# Mutating a nanobody against a Pseudomonadota metal-binding protein

The target was a metal-binding protein from Pseudomonadota: MSDSIHGHQVMELMLAHGQSLTKEALKSLMHKEFGEQARFHTCSAKEMDADELIAFLEKKGKFIHSEDGIETAADRICSH

The starting nanobody, numbered sequentially rather than by an antibody scheme, was: QVQLVESGGGLVQAGGSLRLSCAASGFTISTYVARWYRQAPGKEREWVAAISSSGSLIYYADSVKGRFTISRDNAKNTVYLQMNSLKPEDTAVYYCNVLEVDDDLLVDGYWGQGTQVTVSA

This is the structural model for those sequences.
């Protein structure tokens, strides 16, 4: 039985992957790592499937688009 | 004072091994994604490996798969990179990076100063 997956775990997946991903590749990784029937949530939204969470993250400005796909904005965060 | 400090670099012959450490002080690393990067002179910085905060998600660059192993010991507040079967092309400064994603999906983190790895033929 899988629990609902918080969106920060998907962002961790993107950060850990290390390379730009197409949305299709990100969805495939989410299914591989969390299960094809996984549900996702954030503080403000719940009961999302993978496509819905990806759209939620995009709406929240968490992606940077490049020629090779998408990557998280965190790739541009300066260290303290 | 917050610090990430890499250690364990050095000079090694091709085929040899090194274990790099990335020790955090002034904060707890257990909620951070940890990543290793490297940069050879005159080249762009290159991602090498990453491990999620729980340790459940581990990824490697194709150039190091099967030779390098990333791990973490949250009790020691430390991340490791075991490098086996080293090649001259692995020569670089190796950097540790950690990133935390909070419940509001905000990301923050730290970089170490780097440790030199030199692999001679």
């Amino acid at each position: 039985m899988s629990d609902s997956i918080h969106g920060h775990q998907v962002m961790e997946l993107m950060l850990a992957h290390g390379q730009s991903l197409t949305k299709e590749a990100l969805k495939s990784l989410m299914h591989k790592e969390f299960g094809e029937q996984a549900r996702f949530h954030t503080c403000s939204a719940k009961e999302m499937d993978a496509d819905e969470l990806i759209a939620f993250l995009e709406k929240k400005g968490k992606f940077i688009h490049s020629e090779d796909g998408i990557e998280t904005a965190a790739d541009r965060i300066c260290s303290h | 004072q917050v610090q990430l400090v890499e250690s364990g670099g050095g000079l090694v012959q091709a085929g040899g091994s090194l274990r790099l450490s990335c020790a955090a002080s002034g904060f707890t690393i257990s909620t951070y994604v940890a990543r290793w990067y490297r940069q050879a002179p005159g080249k762009e910085r290159e991602w090498v490996a990453a491990i999620s905060s729980s340790g459940s998600l581990i990824y490697y660059a194709d150039s190091v798969k099967g030779r390098f192993t990333i791990s973490r010991d949250n009790a020691k507040n430390t991340v490791y990179l075991q490098m086996n079967s080293l090649k001259p092309e692995d020569t670089a400064v190796y950097y540790c990076n950690v990133l935390e994603v909070d419940d509001d999906l905000l990301v923050d983190g730290y970089w170490g100063q780097g440790t030199q790895v030199t692999v001679s033929a």

All structures and binding effects here came from computation, not experiment.

## Leu105→Ile and Val107→His

In the binder's CDR3 loop, Leu105 contacted target Gly7, His8, Met11 and Lys62, while Val107 lay against Ala74 and Ile77. With Leu105→Ile and Val107→His, predicted binding worsened sharply, and no reliable complex emerged. Altered branching or added polarity may have spoiled the packing. The starting design remained the template, the best design so far.

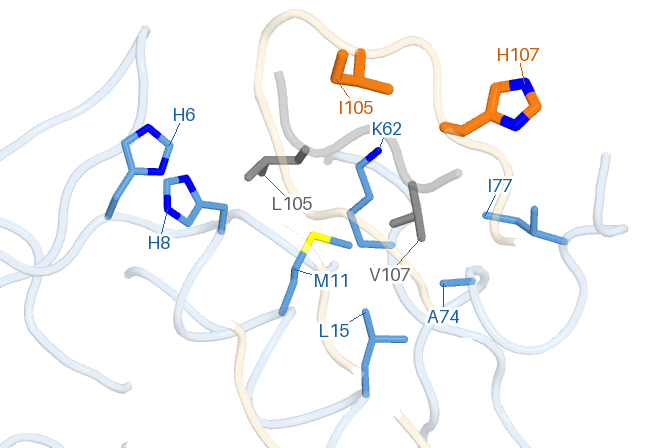
Leu105→Ile and Val107→His, overlaid on the template's pose near target Met11 and Ile77, with old side chains gray, new ones orange and target residues blue. Only one of the repeated predictions is pictured each time, with dashes for its possible hydrogen bonds; the text follows the consensus of the predictions, so the two can differ.

## Arg35→Val and Gly109→Ile

Arg35 in CDR1 formed a salt bridge with target Asp75, and Gly109 in CDR3 grazed Cys78 and His80. Introducing Arg35→Val and Gly109→Ile greatly lowered predicted affinity. The binder's placement became uncertain, perhaps through lost charge pairing or crowding at position 109.

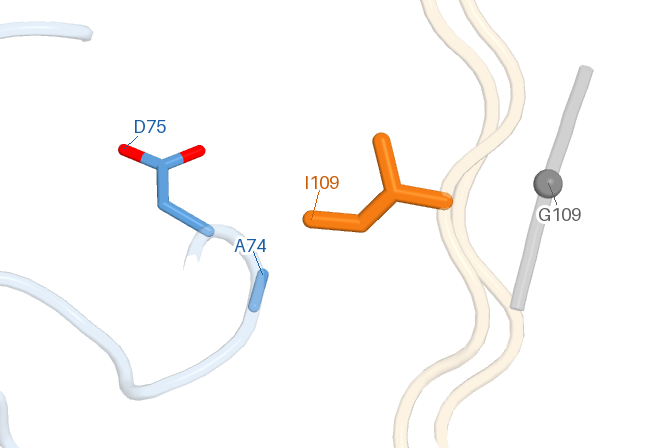
Gly109→Ile near target Ala74 and Asp75.

## Ala50→Ile and Asp108→Gln

Ala50 in CDR2 rested on target Ala16, and Asp108 in CDR3 hydrogen-bonded to His80. For the Ala50→Ile, Asp108→Gln variant, the computed result was a large loss relative to the template. No dependable arrangement was found; isoleucine may have been too bulky.

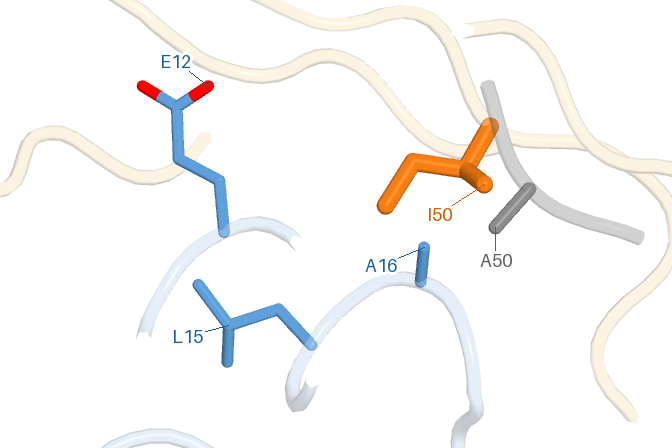
Ala50→Ile near target Glu12, Leu15 and Ala16.

## Ser56→Gly and Asp102→Ser

Ser56 in CDR2 had no lasting target contact, and Asp102 in CDR3 only brushed target His8. Following Ser56→Gly and Asp102→Ser, the complex showed essentially unchanged predicted binding, and the template was kept. Contacts stayed as sparse as before, suggesting that neither original side chain contributed much.

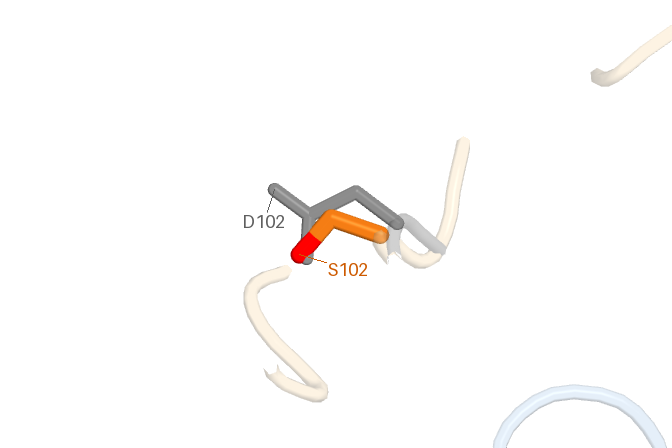
Asp102→Ser, with no target residue close enough to draw.

## Ser53→Thr and Val101→Ala

Ser53 in CDR2 hydrogen-bonded to target Glu12, and Val101 in CDR3 nestled against His8 and Met11. Given Ser53→Thr and Val101→Ala, modelled binding dropped steeply. The binder could not be placed reliably. Alanine may have left a cavity, although this step did not separate the mutations.

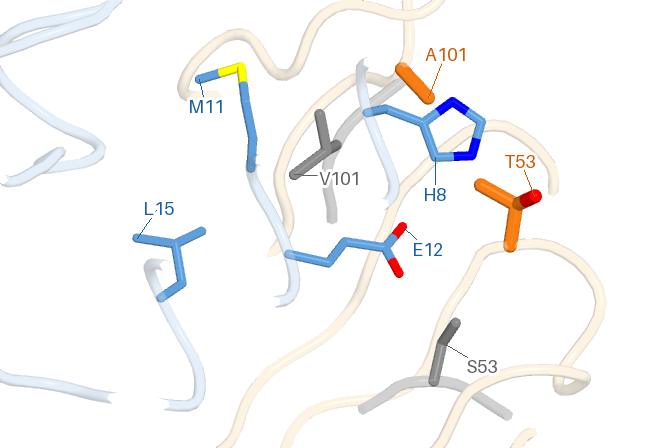
Val101→Ala and Ser53→Thr near target His8, Met11 and Glu12.

## Gly109→Ser

Gly109 lay in faint contact with target Cys78 and His80. For the binder carrying Gly109→Ser alone, predicted association was disfavored relative to the template. No clear binding mode remained, suggesting that this position needed glycine's small size or backbone freedom.

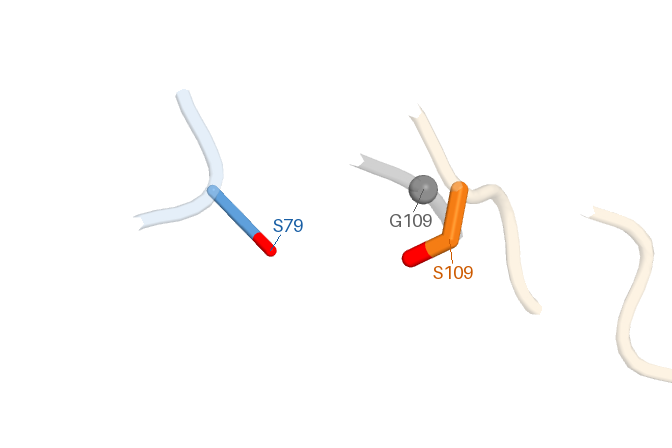
Gly109→Ser near target Ser79.

## Ser52→Lys and Asp103→His

Ser52 in CDR2 skimmed target Glu12, and Asp103 in CDR3 hydrogen-bonded to His8. With Ser52→Lys and Asp103→His, predicted binding worsened. Lysine only grazed target Gln9 and Glu12, while histidine kept the hydrogen bond and leaned on His6 and His8. Contacts also formed elsewhere, leaving the loss unexplained.

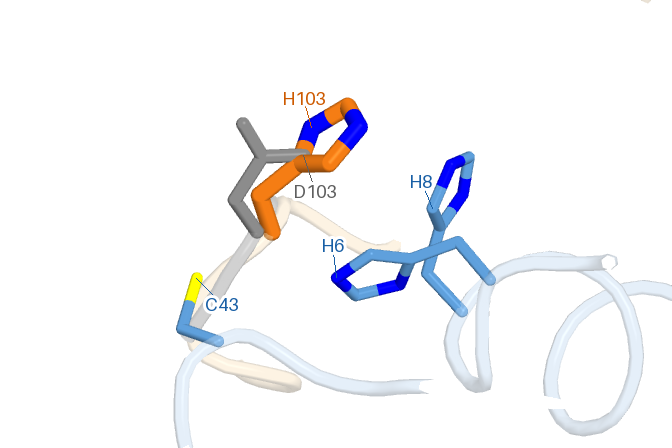
Asp103→His near target His6, His8 and Cys43.

## Ser54→Asp and Tyr59→Ser

In CDR2, Ser54 had no stable partner, whereas Tyr59 covered target Leu13, Ala16 and His17 and hydrogen-bonded to Glu33. Introducing Ser54→Asp and Tyr59→Ser raised predicted affinity, and this variant became the template.

Asp54 remained unengaged, but Ser59 touched target His17 and hydrogen-bonded to the backbone of Ala16 and His17. Binder Val33 and Trp47 also reached target Leu15 and Gln19, respectively. The small serine may have allowed closer seating, though neither mutation was tested alone.

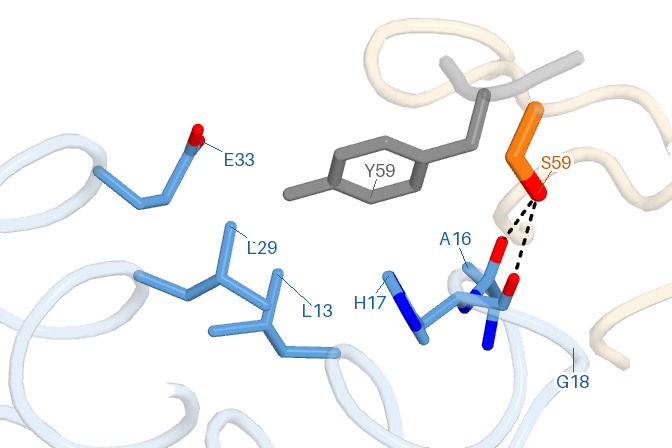
Tyr59→Ser near target Leu13, Ala16, His17 and Glu33.

## Val101→Thr and Tyr110→Val

In CDR3, Val101 met target His8 and Met11, and Tyr110 lay on Cys78. For the Val101→Thr, Tyr110→Val variant, the computed result was a large loss, with no trustworthy complex. Burying a hydroxyl or removing the aromatic ring could have been responsible.

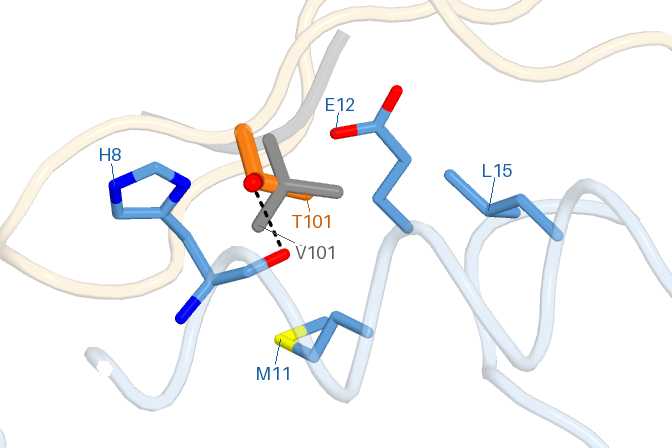
Val101→Thr near target His8, Met11 and Leu15.

## Leu106→Gly

Leu106 in CDR3 lightly touched target Lys62 and Asp75. Following Leu106→Gly, the complex showed impaired predicted binding. Glycine grazed only Lys62. Binder Val107 lost target Ala73, and framework Trp111 lost its contact with target Ile77 and its backbone hydrogen bond to Cys78. In this template, added flexibility apparently loosened the neighboring segment.

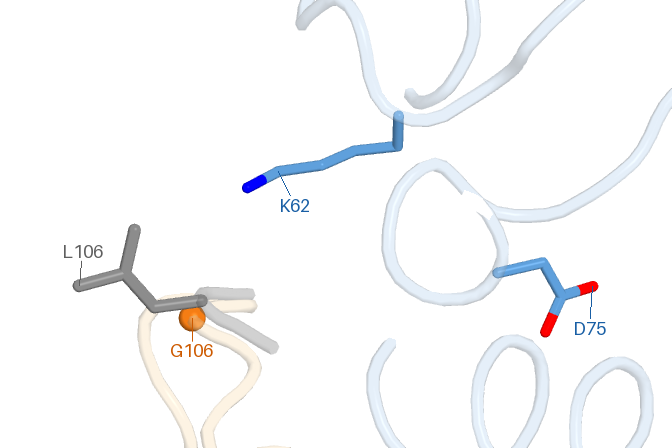
Leu106→Gly near target Lys62 and Asp75.

## Arg35→Lys and Leu99→Ala

In this template, Arg35 and CDR3's Leu99 both pressed against target Leu15. Given Arg35→Lys and Leu99→Ala, modelled binding dropped. Both still touched Leu15, and lysine added a hydrogen bond to its backbone and a salt bridge to target Asp75. These contacts did not explain the decline, though alanine offered less hydrophobic surface.

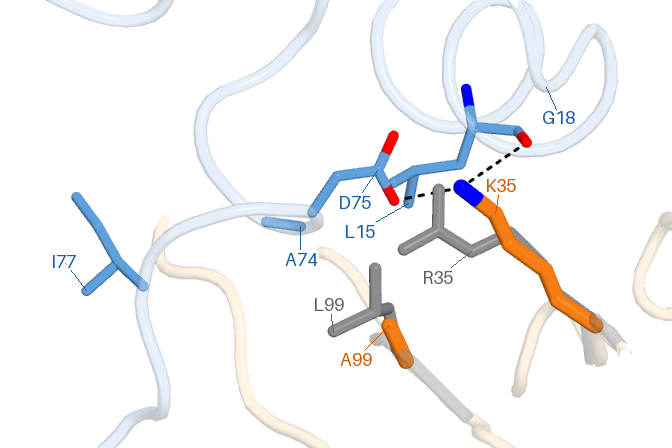
Arg35→Lys and Leu99→Ala near target Leu15, Asp75 and Ile77.

## Ser53→Glu and Asp108→Tyr

Ser53 hydrogen-bonded to target Glu12, and Asp108 now formed a salt bridge with target Arg76. For the binder carrying Ser53→Glu and Asp108→Tyr, predicted association was favored over the template, and both mutations were carried forward.

Glu53 touched target Glu12 despite their like charges, and Tyr108 lay against Arg76 without the salt bridge. Binder Leu99 and Val101 gained contacts with target Ile77 and Glu12, respectively. Better packing may have outweighed the poorer electrostatics, but the credit could not be divided.

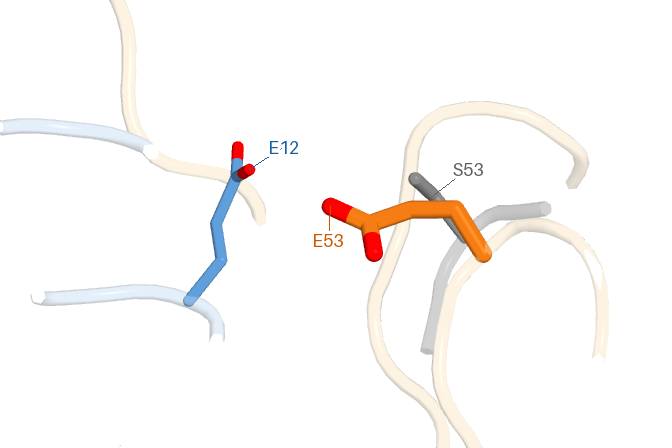
Ser53→Glu beside target Glu12.

## Ser59→Thr and Tyr110→Asn

Ser59 bonded to the target backbone at Ala16 and His17, and Tyr110 contacted Cys78. With Ser59→Thr and Tyr110→Asn, predicted binding worsened. Threonine preserved serine's contacts, but Asn110 disengaged, and binder Val107 and Tyr108 lost interactions with target Ala73, Asp75 and Arg76. This pointed tentatively to the missing ring.

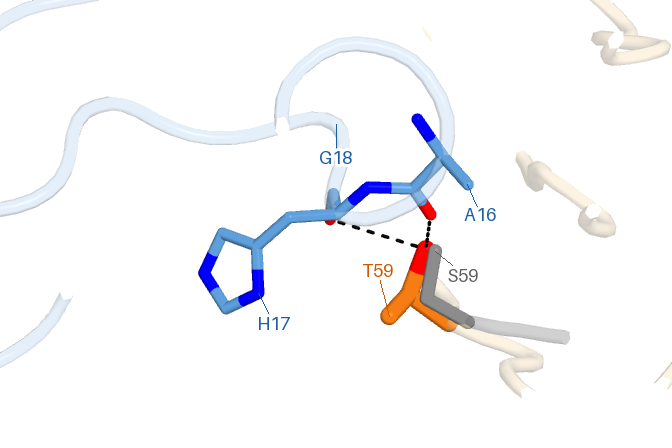
Ser59→Thr near target Ala16, His17 and Gly18.

## Leu105→Asn and Leu106→Gly

Leu105 sat among target Gly7, His8, Met11 and Lys62, while Leu106 brushed Lys62 and Asp75. Introducing Leu105→Asn and Leu106→Gly greatly lowered predicted affinity and left the binding geometry unresolved. A polar amide probably suited leucine's niche poorly.

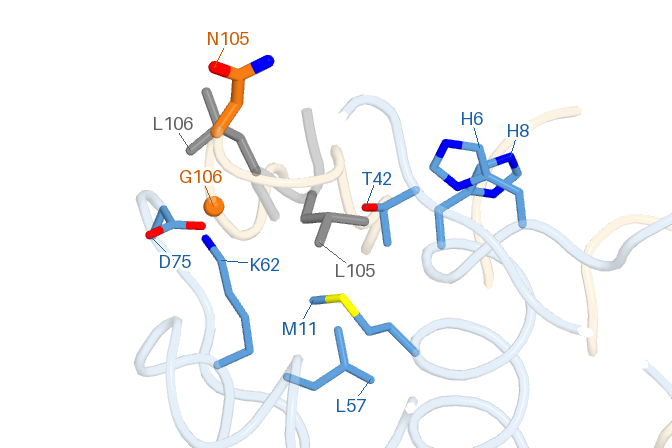
Leu105→Asn and Leu106→Gly, overlaid on the template's pose near target His8, Met11 and Lys62.

## Leu106→Gly with Glu53 and Tyr108 present

Leu106 still made only glancing contact with target Lys62 and Asp75. For Leu106→Gly alone, the computed result was a gain, and the variant became the template.

Glycine's own contacts stayed marginal, but binder Val107 reached target Thr72, Tyr108 reached Asp75, and framework Gln113 formed a backbone hydrogen bond with target His80. With Glu53 and Tyr108 present, the flexibility that had earlier seemed harmful may have let the loop settle. This also implicated Asn105 in the previous step's loss.

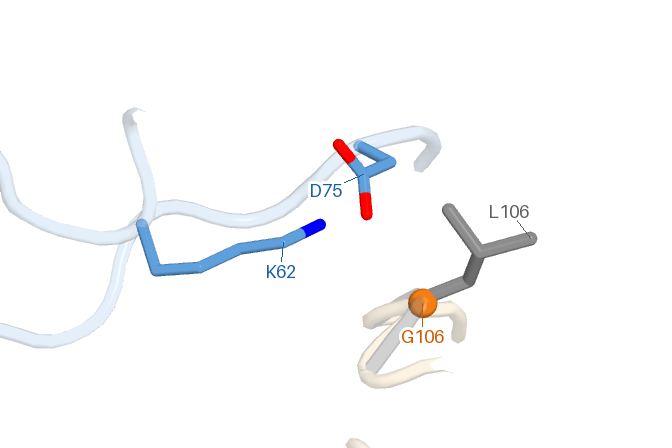
Leu106→Gly beside target Lys62 and Asp75.

## Tyr110→Arg

Tyr110 now spanned target Cys78 and His80. Following Tyr110→Arg, the complex showed roughly unchanged predicted binding, and the template was kept. Arginine retained Cys78, but it and binder Val2 and Gln113 lost their contacts with His80. Its long side chain may have replaced enough of the ring's packing.

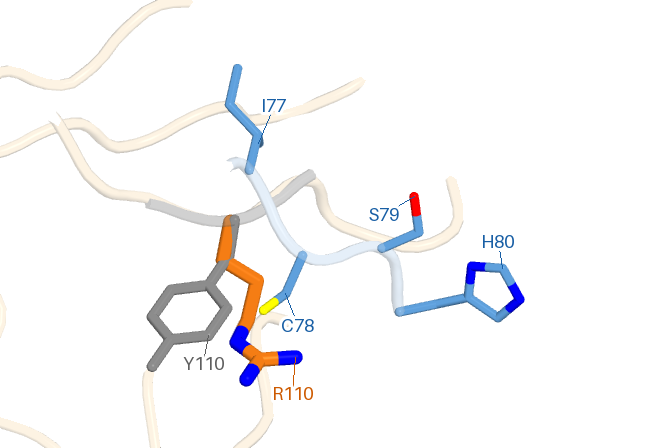
Tyr110→Arg near target Cys78 and His80.

## Asp102→Tyr and Tyr108→Arg

Asp102 grazed target His8, and Tyr108 rested on Asp75 and Arg76. Given Asp102→Tyr and Tyr108→Arg, modelled binding dropped sharply. Tyr102 scarcely reached target Asp75, and Arg108 only skimmed Arg76. Binder Asp104 gained hydrogen bonds, but Val33, Leu105 and Val107 each lost some packing. Repulsion from target Arg76 was a plausible contributor.

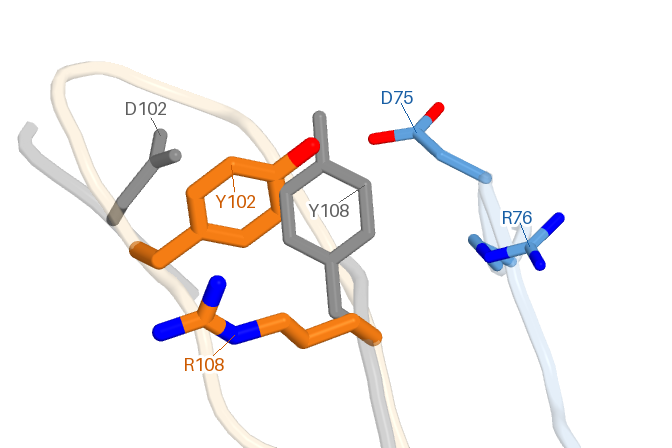
Tyr108→Arg and Asp102→Tyr near target Asp75 and Arg76.

## Ser59→Glu and Tyr108→Trp

Ser59 held the target backbone at Ala16 and His17, while Tyr108 covered Asp75 and Arg76. For the binder carrying Ser59→Glu and Tyr108→Trp, predicted association was strongly disfavored, and no convincing complex formed. Glutamate lacked serine's hydrogen-bond donor, and either larger side chain may have crowded the interface.

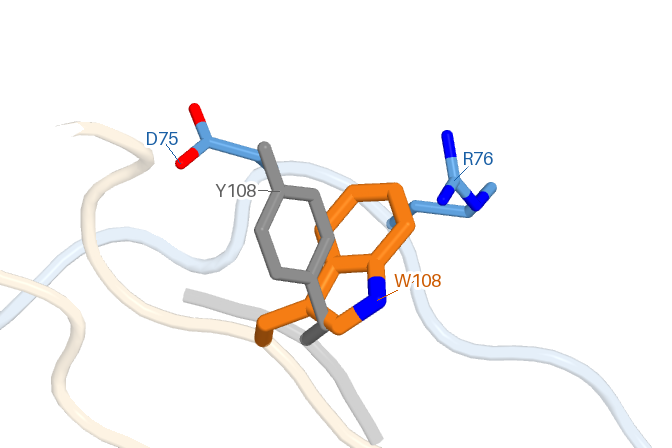
Tyr108→Trp, overlaid on the template's pose near target Asp75 and Arg76.

## The design with Ser53→Glu, Ser54→Asp, Tyr59→Ser, Leu106→Gly and Asp108→Tyr

The best design had a confidently modelled interface and was predicted to bind far better than the starting nanobody: QVQLVESGGGLVQAGGSLRLSCAASGFTISTYVARWYRQAPGKEREWVAAISEDGSLISYADSVKGRFTISRDNAKNTVYLQMNSLKPEDTAVYYCNVLEVDDDLGVYGYWGQGTQVTVSA

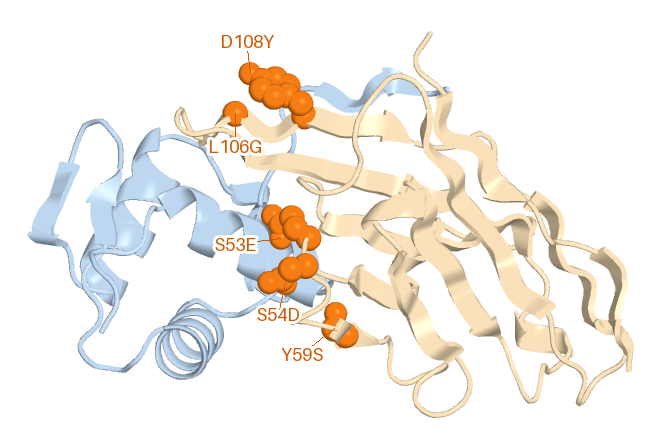
The final complex, with the target pale blue, the binder pale orange and the mutated side chains as orange spheres.

## What the target wants from a binder

The predictions favored hydrophobic side chains at binder Val33, Leu99, Val101 and Leu105, against the target helix spanning Gly7 to Ala16. Nearby, the best design placed Trp47 against target His17 to Gln19, with a small alanine at 50 and a small hydrogen-bond donor at 59.

They also favored backbone pairing of binder Val107, Gly109, Trp111 and Gln113 with target Asp75 to His80, accompanied by tyrosine at 108 and a large side chain, tyrosine or arginine, at 110. Glycine at 106 helped only once Glu53 and Tyr108 were present.

The clearest things to avoid were a side chain at 109 and a polar replacement for Leu105. More tentatively, since these mutations came in pairs, the predictions disfavored bulk at 50, glutamate at 59, smaller residues at 99, 101 or 110, polarity at 101 or 107, and arginine or tryptophan at 108.